# Mutating a nanobody against ferrous iron transport protein A

The target is ferrous iron transport protein A from Chloroflexota.

Target sequence: MPHETRRSRLSRESAPQNENPSEQLLPLSELESGQQATFVELRGGWGMKGRITSLGFTPGVSILMIQNYGWGPLIVEVRGTRVALGRHEANRILVQRSPS

Starting nanobody, numbered sequentially along the chain: EVQLVESGGGTVQPGGSLRLSCEVSGTIVSENMVGWDRQAPGKQRELVATILPDGDANYADSVKGRFAISRDKDKNTVYLEMNNLKPEDTAVYYCDVWLNFGGIMVLNDSWGQGTQVTVSS

Backbone model:
């Protein structure tokens, strides 16, 4: 069943070409090693908000996935600092994949 | 200031065993995540094992069942026991400390010299 969730989309992109994954929002946990994305927001789990903000997770910042093996902690780079996150934390961080 | 000294490397035949040590000063290993990385010639650095403050350990698939990470709180030291060693385990091994920032681990920039492990017949 397709799910129409376009009520809050504020992007000004031209009509999408269907196969442009760079405009997709996804949890940080789904970013593959070597991929880059832009931090959008923390979804739920507001207890960690102050901590990740202090580490440079602010709207629009670039995140590089250093290691995501599908198991164990994820390792990302933000503002030149490497950070290890649990999968539960990474699932709550929404990012937008950068165009290559 | 965090300082790291790796030791315990050497040359062994396939099937052999080694125990690496990482002596840490400037922080408490049991309060942080500690990891072991390796870098083989011409290869990217690879994280092979981690131990979290609660004692949970994680391993790369390539070493699971053969390597074991542990720590000694009294000596502030982390170990990597490597068993059934294979030629592909040949690398310089480094430990790293990830400082615990409220449950989020941040890589500390200090590095030791590493310790060479060579597996050859």
């Amino acid at each position: 069943m397709p799910h129409e969730t376009r009520r809050s989309r504020l992007s000004r992109e031209s009509a999408p070409q269907n196969e442009n994954p760079s405009e997709q929002l996804l949890p940080l946990s789904e970013l593959e090693s070597g991929q880059q994305a832009t931090f959008v927001e923390l979804r739920g789990g507001w207890g960690m908000k102050g901590r990740i903000t202090s580490l440079g997770f602010t709207p629009g910042v670039s995140i590089l996935m250093i290691q995501n093996y599908g198991w164990g902690p994820l390792i990302v780079e933000v503002r030149g600092t490497r950070v290890a996150l649990g999968r539960h934390e990474a699932n709550r961080i929404l990012v937008q994949r950068s165009p290559s | 200031e965090v300082q790291l000294v790796e030791s315990g490397g050497g040359t062994v035949q396939p099937g052999g065993s080694l125990r690496l040590s990482c002596e840490v000063s400037g922080t408490i290993v049991s309060e942080n995540m500690v990891g072991w990385d390796r870098q083989a010639p011409g290869k990217q650095r690879e994280l092979v094992a981690t131990i979290l403050p609660d004692g949970d350990a994680n391993y790369a698939d390539s070493v699971k069942g053969r390597f074991a990470i542990s720590r000694d709180k009294d000596k502030n030291t982390v170990y990597l026991e490597m068993n059934n060693l294979k030629p592909e385990d040949t690398a310089v091994y480094y430990c790293d400390v990830w400082l615990n920032f409220g449950g989020i681990m941040v890589l500390n920039d200090s590095w030791g010299q590493g310790t060479q492990v060579t597996v050859s017949s």

All structures and binding effects here are model predictions, so experiments might show something different.

## N58H and M105W

The binder's N58, in CDR2, touches target W71 and G72, while M105, in CDR3, rests on target A84 and shares a backbone hydrogen bond with it. Do N58H and M105W favour or disfavour binding?

They are predicted to favour it, and this mutant becomes the parent. W105 keeps the A84 contacts, and H58 extends to target P73. Its ring may cover that loop better, though either mutation could be responsible.

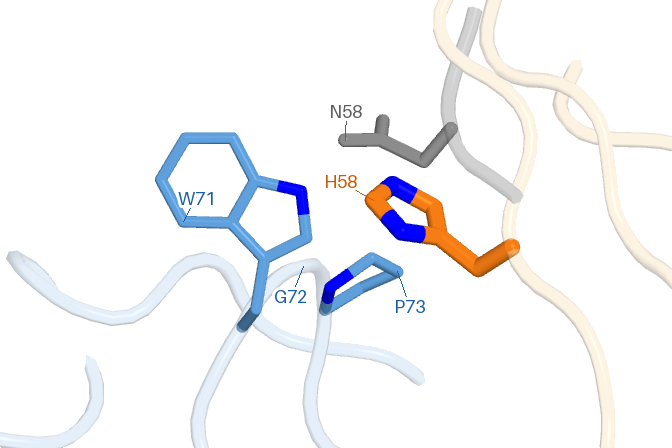
N58H beside target W71, G72 and P73, with the old side chain gray, the new one orange and target residues blue. Dashes in these pictures mark polar contacts in a single prediction; the discussion ignores those that don't recur across predictions.

## L52I, Y59L and W98D

In CDR2, L52 grazes target P73 and Y59 grazes target Y69. CDR3's W98 lies against target I75, R82, V83 and A84. Is the combination L52I, Y59L and W98D deleterious?

Yes, severely so in the prediction, which finds no reliable binding arrangement. Putting a small charged group on a largely nonpolar patch makes W98D the likeliest cause.

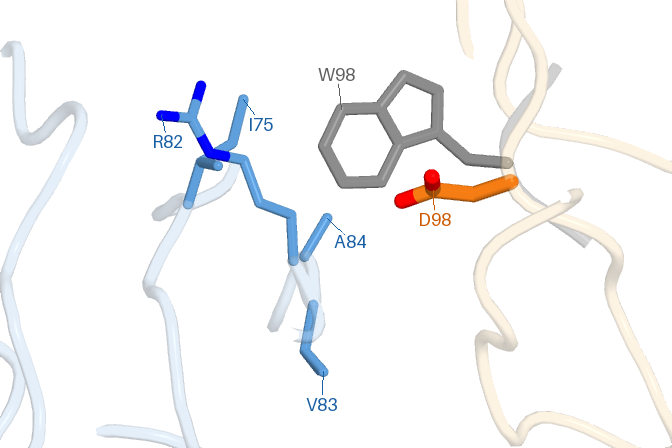
W98D overlaid on the parent's pose, with target I75, R82, V83 and A84.

## F101W and L107R

CDR3's F101 touches target R51 and L55 on a helix, and L107 touches target R82, hydrogen bonding to it backbone to backbone. What do F101W and L107R do to the interaction?

They loosen it in the model. W101 adds target S54 and a backbone hydrogen bond to R51, and the binder's I104 reaches target I52. However, R107 keeps only its backbone bond, perhaps because the two arginines repel.

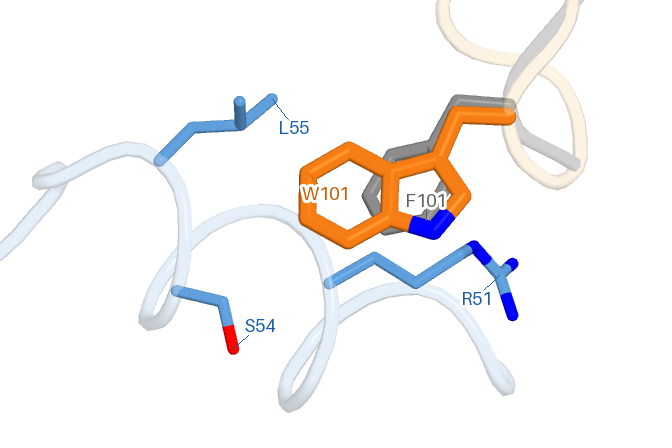
F101W beside target R51, S54 and L55.

## L52D, H58G and L107T

The binder's L52 brushes target P73, H58 covers target W71 through P73, and L107 leans on target R82. Do L52D, H58G and L107T help or hinder binding?

They hinder predicted binding greatly, leaving the complex uncertain. Each removes a ring or nonpolar bulk, so the losses may accumulate.

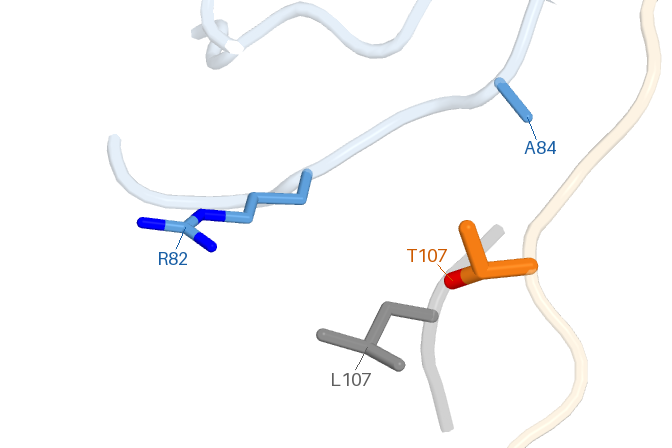
L107T with target R82 and A84.

## D54F, V106A and L107Y

The binder's D54 has no lasting target contact, V106 touches target L55, and L107 meets target R82. Are D54F, V106A and L107Y harmful?

Yes, predicted binding falls. F54 finds no steady partner, Y107 keeps the R82 contacts, and A106 only skims target L55, R82 and V83. F101 exchanges its packing against target R51 for a backbone hydrogen bond. Lost nonpolar contact at 106 may contribute.

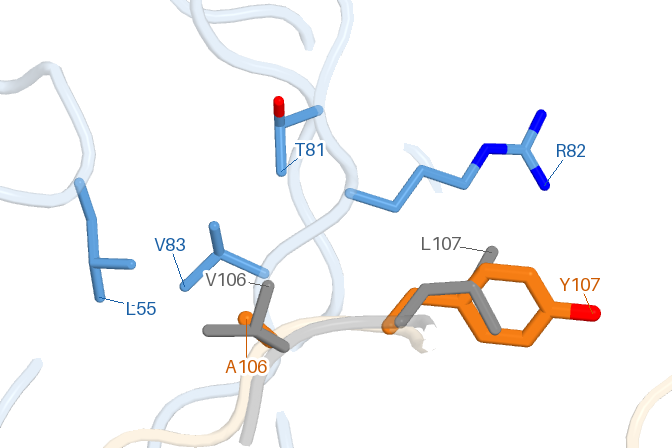
V106A and L107Y with target L55, T81, R82 and V83.

## W98I and F101W

W98 spans target I75 and R82 through A84, while F101 meets target R51 and L55. How do W98I and F101W affect the interaction?

The predicted interaction is far looser, with no dependable pose. Isoleucine is nonpolar but lacks a broad ring, suggesting that hydrophobicity alone is insufficient at 98.

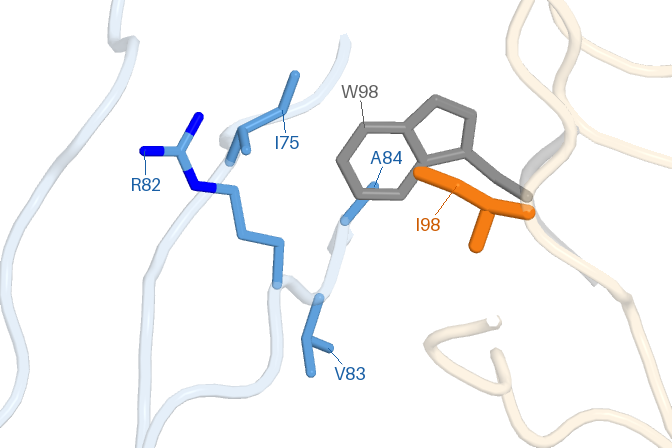
W98I placed on the parent's pose, with target I75, R82, V83 and A84.

## H58Q and W105F

H58 sits against target W71, G72 and P73, and W105 against target A84. Do H58Q and W105F favour or disfavour binding?

The model says they disfavour it. F105 preserves both the packing and the backbone bond with A84, but Q58 retains only G72. That points tentatively to the value of a ring at 58.

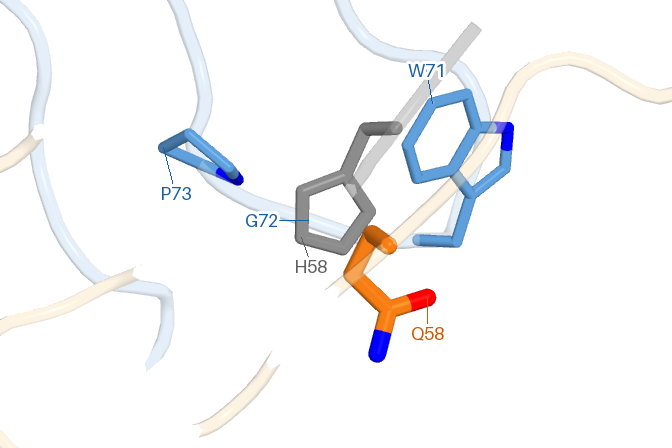
H58Q beside target W71, G72 and P73.

## H58M, W98Q and V106Y

H58 contacts the target's W71 loop, W98 its strands at I75 and R82 through A84, and V106 its helix at L55. Are H58M, W98Q and V106Y deleterious?

Yes, predicted binding drops sharply, and no trustworthy pose emerges. Flexible chains may substitute poorly for the rings at 58 and 98, and tyrosine could crowd position 106.

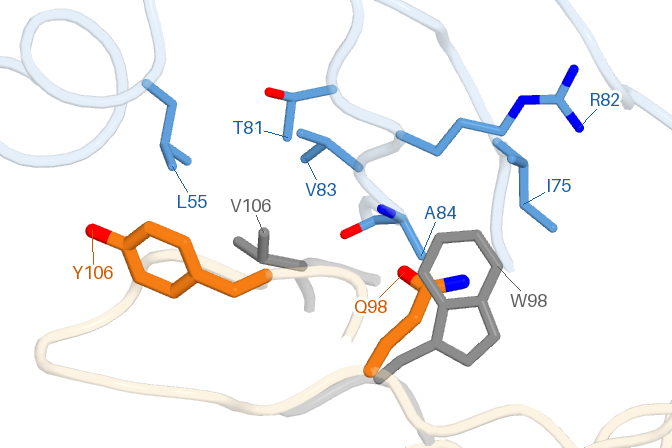
W98Q and V106Y overlaid on the parent's pose, with target L55, I75 and T81 through A84.

## D54Y, F101S and L107Y

The binder's D54 lacks a steady partner, F101 lies on target R51 and L55, and L107 on target R82. What do D54Y, F101S and L107Y do to the interaction?

They are expected to loosen it. Y54 remains unengaged and Y107 holds the R82 contacts. S101 makes a backbone hydrogen bond to R51 but loses the helix packing, probably because serine is too small.

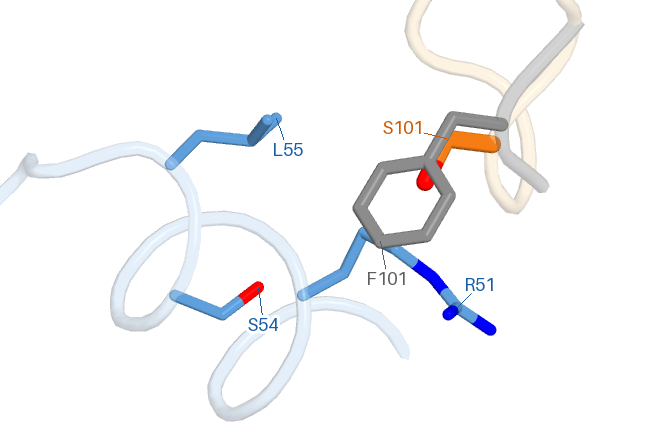
F101S beside target R51, S54 and L55.

## D54M, W105T and L107D

The binder's D54 makes no consistent contact, whereas W105 and L107 pair backbones with target A84 and R82 and rest against them. Do D54M, W105T and L107D help or hinder?

They strongly hinder predicted binding, and the nanobody cannot be placed reliably. Aspartate might seem a good partner for R82, but short polar side chains probably shelter this backbone pairing poorly.

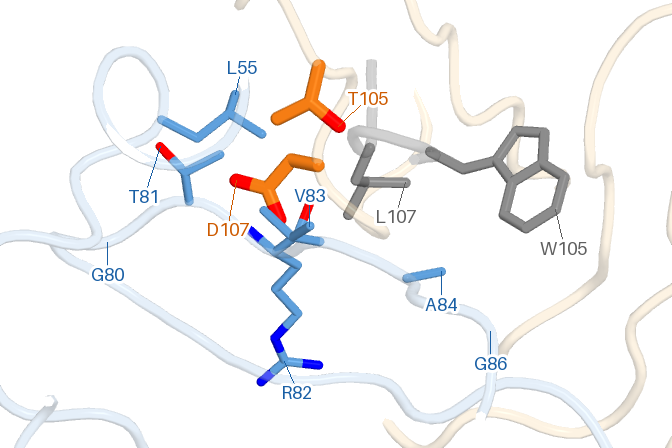
W105T and L107D placed on the parent's pose, with target L55, G80 through A84, and G86.

## Y59W, G102Y and L107N

Y59 brushes target Y69, G102's backbone hydrogen bonds to target R51, and L107 adjoins target R82. Are Y59W, G102Y and L107N harmful?

Yes, computed binding weakens. W59 only grazes target Y69 and W71, Y102 adds packing against R51, and N107 keeps the R82 contacts, while the binder's M33 loses target P73. These contacts do not clearly explain the decline.

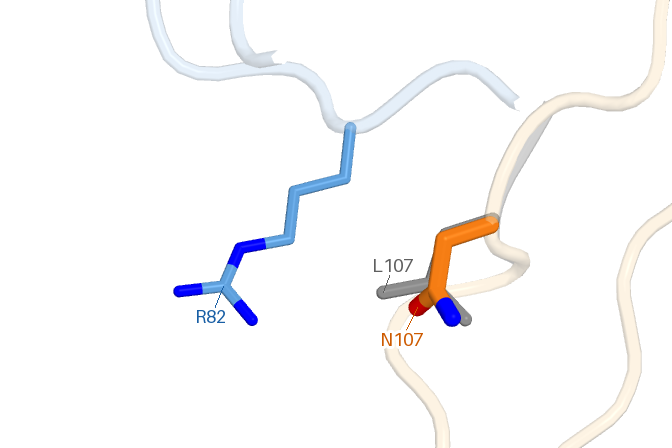
L107N beside target R82.

## W98M, W105F and V106E

W98 covers target I75 and R82 through A84, W105 touches target A84, and V106 touches target L55. How do W98M, W105F and V106E change the interaction?

They loosen it drastically in the model, leaving the pose unresolved. Plausible causes are the missing ring at 98 and a charge beside nonpolar L55.

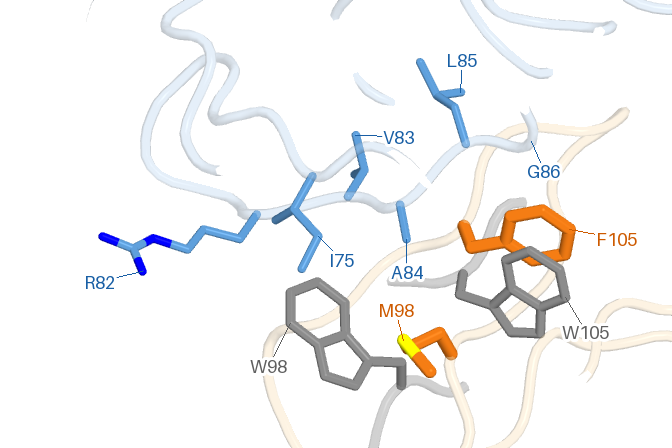
W105F and W98M with target I75 and R82 through G86.

## Y59S and I104L

Y59 makes glancing contact with target Y69, and CDR3's I104 touches target L55 and L85. Do Y59S and I104L favour or disfavour binding?

They do neither in the prediction, and the parent stays. L104 reaches the same leucines, while S59 has no steady contact. Apparently the ring at 59 contributes little, and a similar aliphatic side chain serves at 104.

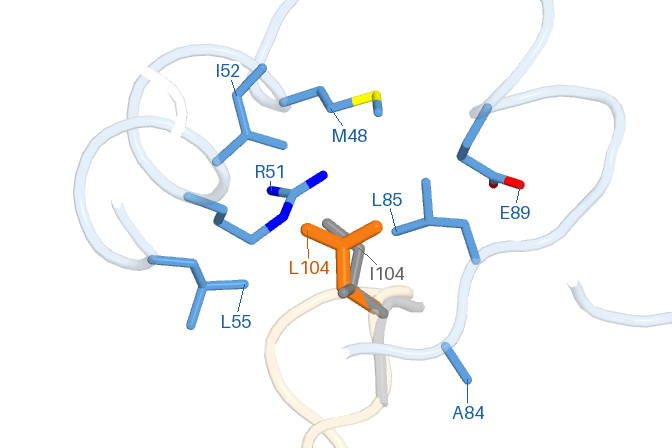
I104L among target M48, R51, I52, L55, A84, L85 and E89.

## F101L, W105F and L107I

F101 contacts target R51 and L55, W105 target A84, and L107 target R82. Are F101L, W105F and L107I deleterious?

No, they are predicted to be about neutral and are not carried forward. L101 keeps both partners and adds a backbone hydrogen bond to R51, I107 holds the R82 contacts, and F105 retains only its backbone bond. Conservative nonpolar swaps seem tolerable here.

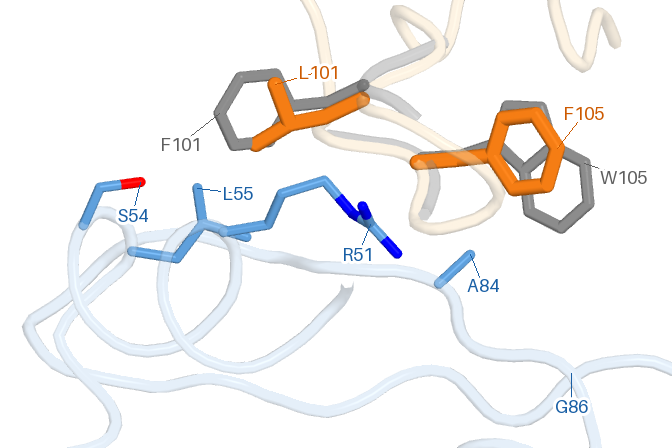
F101L and W105F with target R51, S54, L55, A84 and G86.

## L52T, Y59S and W98Y

The binder's L52 and Y59 skim target P73 and Y69 respectively, while W98 lies across target I75 and R82 through A84. What do L52T, Y59S and W98Y do to the interaction?

They tighten it in the model, and this mutant becomes the parent. Y98 gives up V83 and A84 but still touches I75 and R82, now hydrogen bonding to the arginine. T52 settles against P73, and S59 makes a backbone hydrogen bond to Y69.

In the binder's framework, D37 gains a salt bridge to target R82 and L47 meets target I66. H58 trades target G72 and P73 for Y69. Tyrosine may suit 98 by combining a ring with a polar tip, though the gain belongs to the three mutations together.

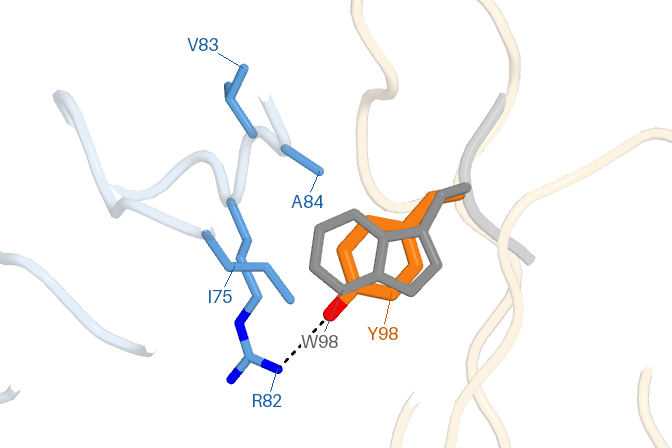
W98Y beside target I75, R82, V83 and A84.

## M33L, V34L and F101W

In CDR1, M33 now touches target I75 and A84, and V34 has no steady target contact. F101 rests on target R51 and L55. Do M33L, V34L and F101W help or hinder binding?

They are predicted to help, making this the new parent. L33 shifts to target P73, L34 stays unengaged, and W101 keeps its helix contacts while adding a backbone hydrogen bond to R51. F101W's earlier poor showings may therefore reflect the accompanying mutations or the different parent.

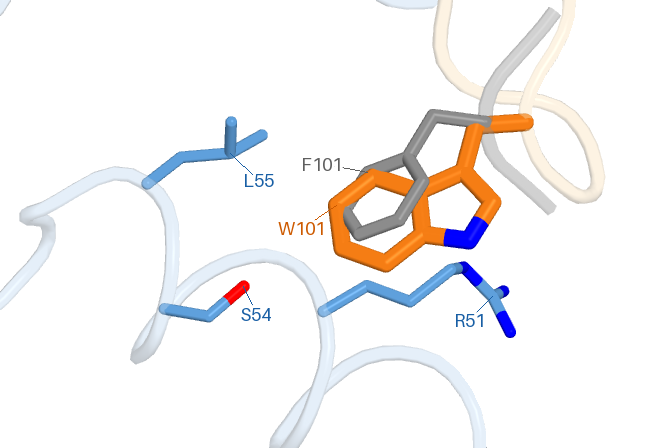
F101W with target R51, S54 and L55.

## Y98A, G102L and I104F

Y98 touches target I75 and hydrogen bonds to target R82, G102's backbone bonds to target R51, and I104 meets target L85. Are Y98A, G102L and I104F harmful?

Yes, predicted binding is far weaker, without a credible pose. Alanine removes both ring and hydroxyl at 98, and added bulk at 102 and 104 may crowd the target's helix.

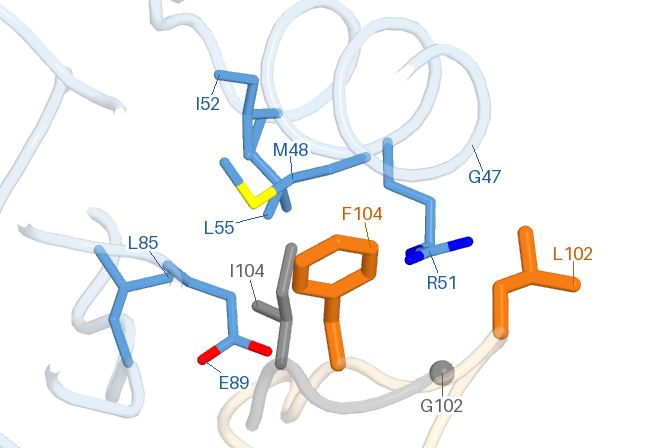
I104F and G102L overlaid on the parent's pose, with target G47, M48, R51, I52, L55, L85 and E89.

## G102N, G103S and L107Y

G102 bonds through its backbone to target R51, G103 grazes target E89, and L107 lies along target R82. How do G102N, G103S and L107Y affect the interaction?

They loosen the modelled interaction. N102 adds packing against R51, S103 presses on E89 and Y107 keeps the R82 contacts, but W105 loses a contact with target P73. The glycines may allow a loop shape that other residues strain.

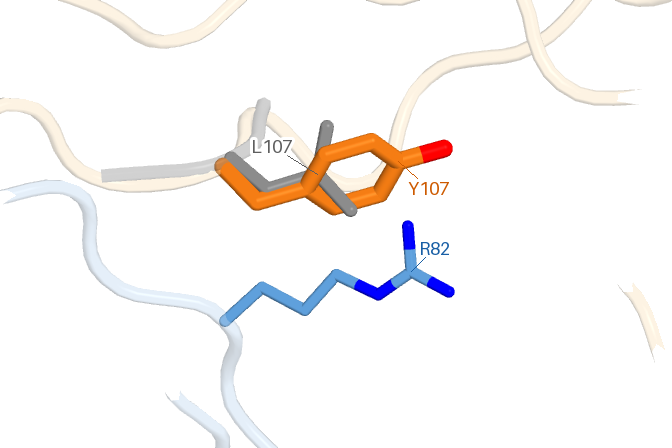
L107Y beside target R82.

## What the target wants

The best design carries M33L, V34L, L52T, N58H, Y59S, W98Y, F101W and M105W. Its predicted binding is far better than the start's, with a confidently modelled interface.

Final sequence: EVQLVESGGGTVQPGGSLRLSCEVSGTIVSENLLGWDRQAPGKQRELVATITPDGDAHSADSVKGRFAISRDKDKNTVYLEMNNLKPEDTAVYYCDVYLNWGGIWVLNDSWGQGTQVTVSS

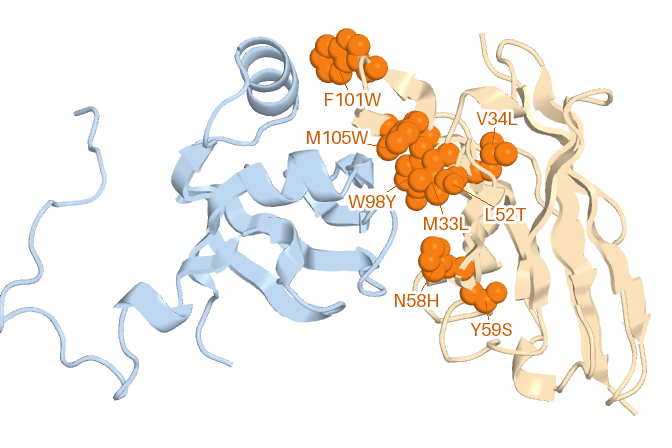
The final complex, with the target pale blue, the binder pale orange and side chains that differ from the start as orange spheres.

The predictions favour a CDR3 whose backbone pairs with target A84 and R82 through binder positions 105 and 107. Tryptophan suits 105, with phenylalanine tolerated, and leucine or isoleucine suits 107. Position 98 appears to need an aromatic ring against target I75 and R82, with tyrosine's hydrogen bond and the salt bridge from the binder's D37 both engaging that arginine.

Near target R51, L55 and L85, the model prefers a sizeable nonpolar residue at binder position 101, glycine at 102 and 103, isoleucine or leucine at 104, and valine at 106. Across the interface, it favours H58 and S59 by the target's Y69 and W71, and L33 and T52 against target P73. The binder's L47 and T50 support this side by contacting target Q67.

The changes to avoid are nonaromatic residues at 98, loss of the histidine at 58, larger residues at 102, and polar, charged or aromatic replacements at 107. Added bulk at binder position 54 gains no steady contact. Because every mutant combines several mutations, these predicted preferences remain inferences.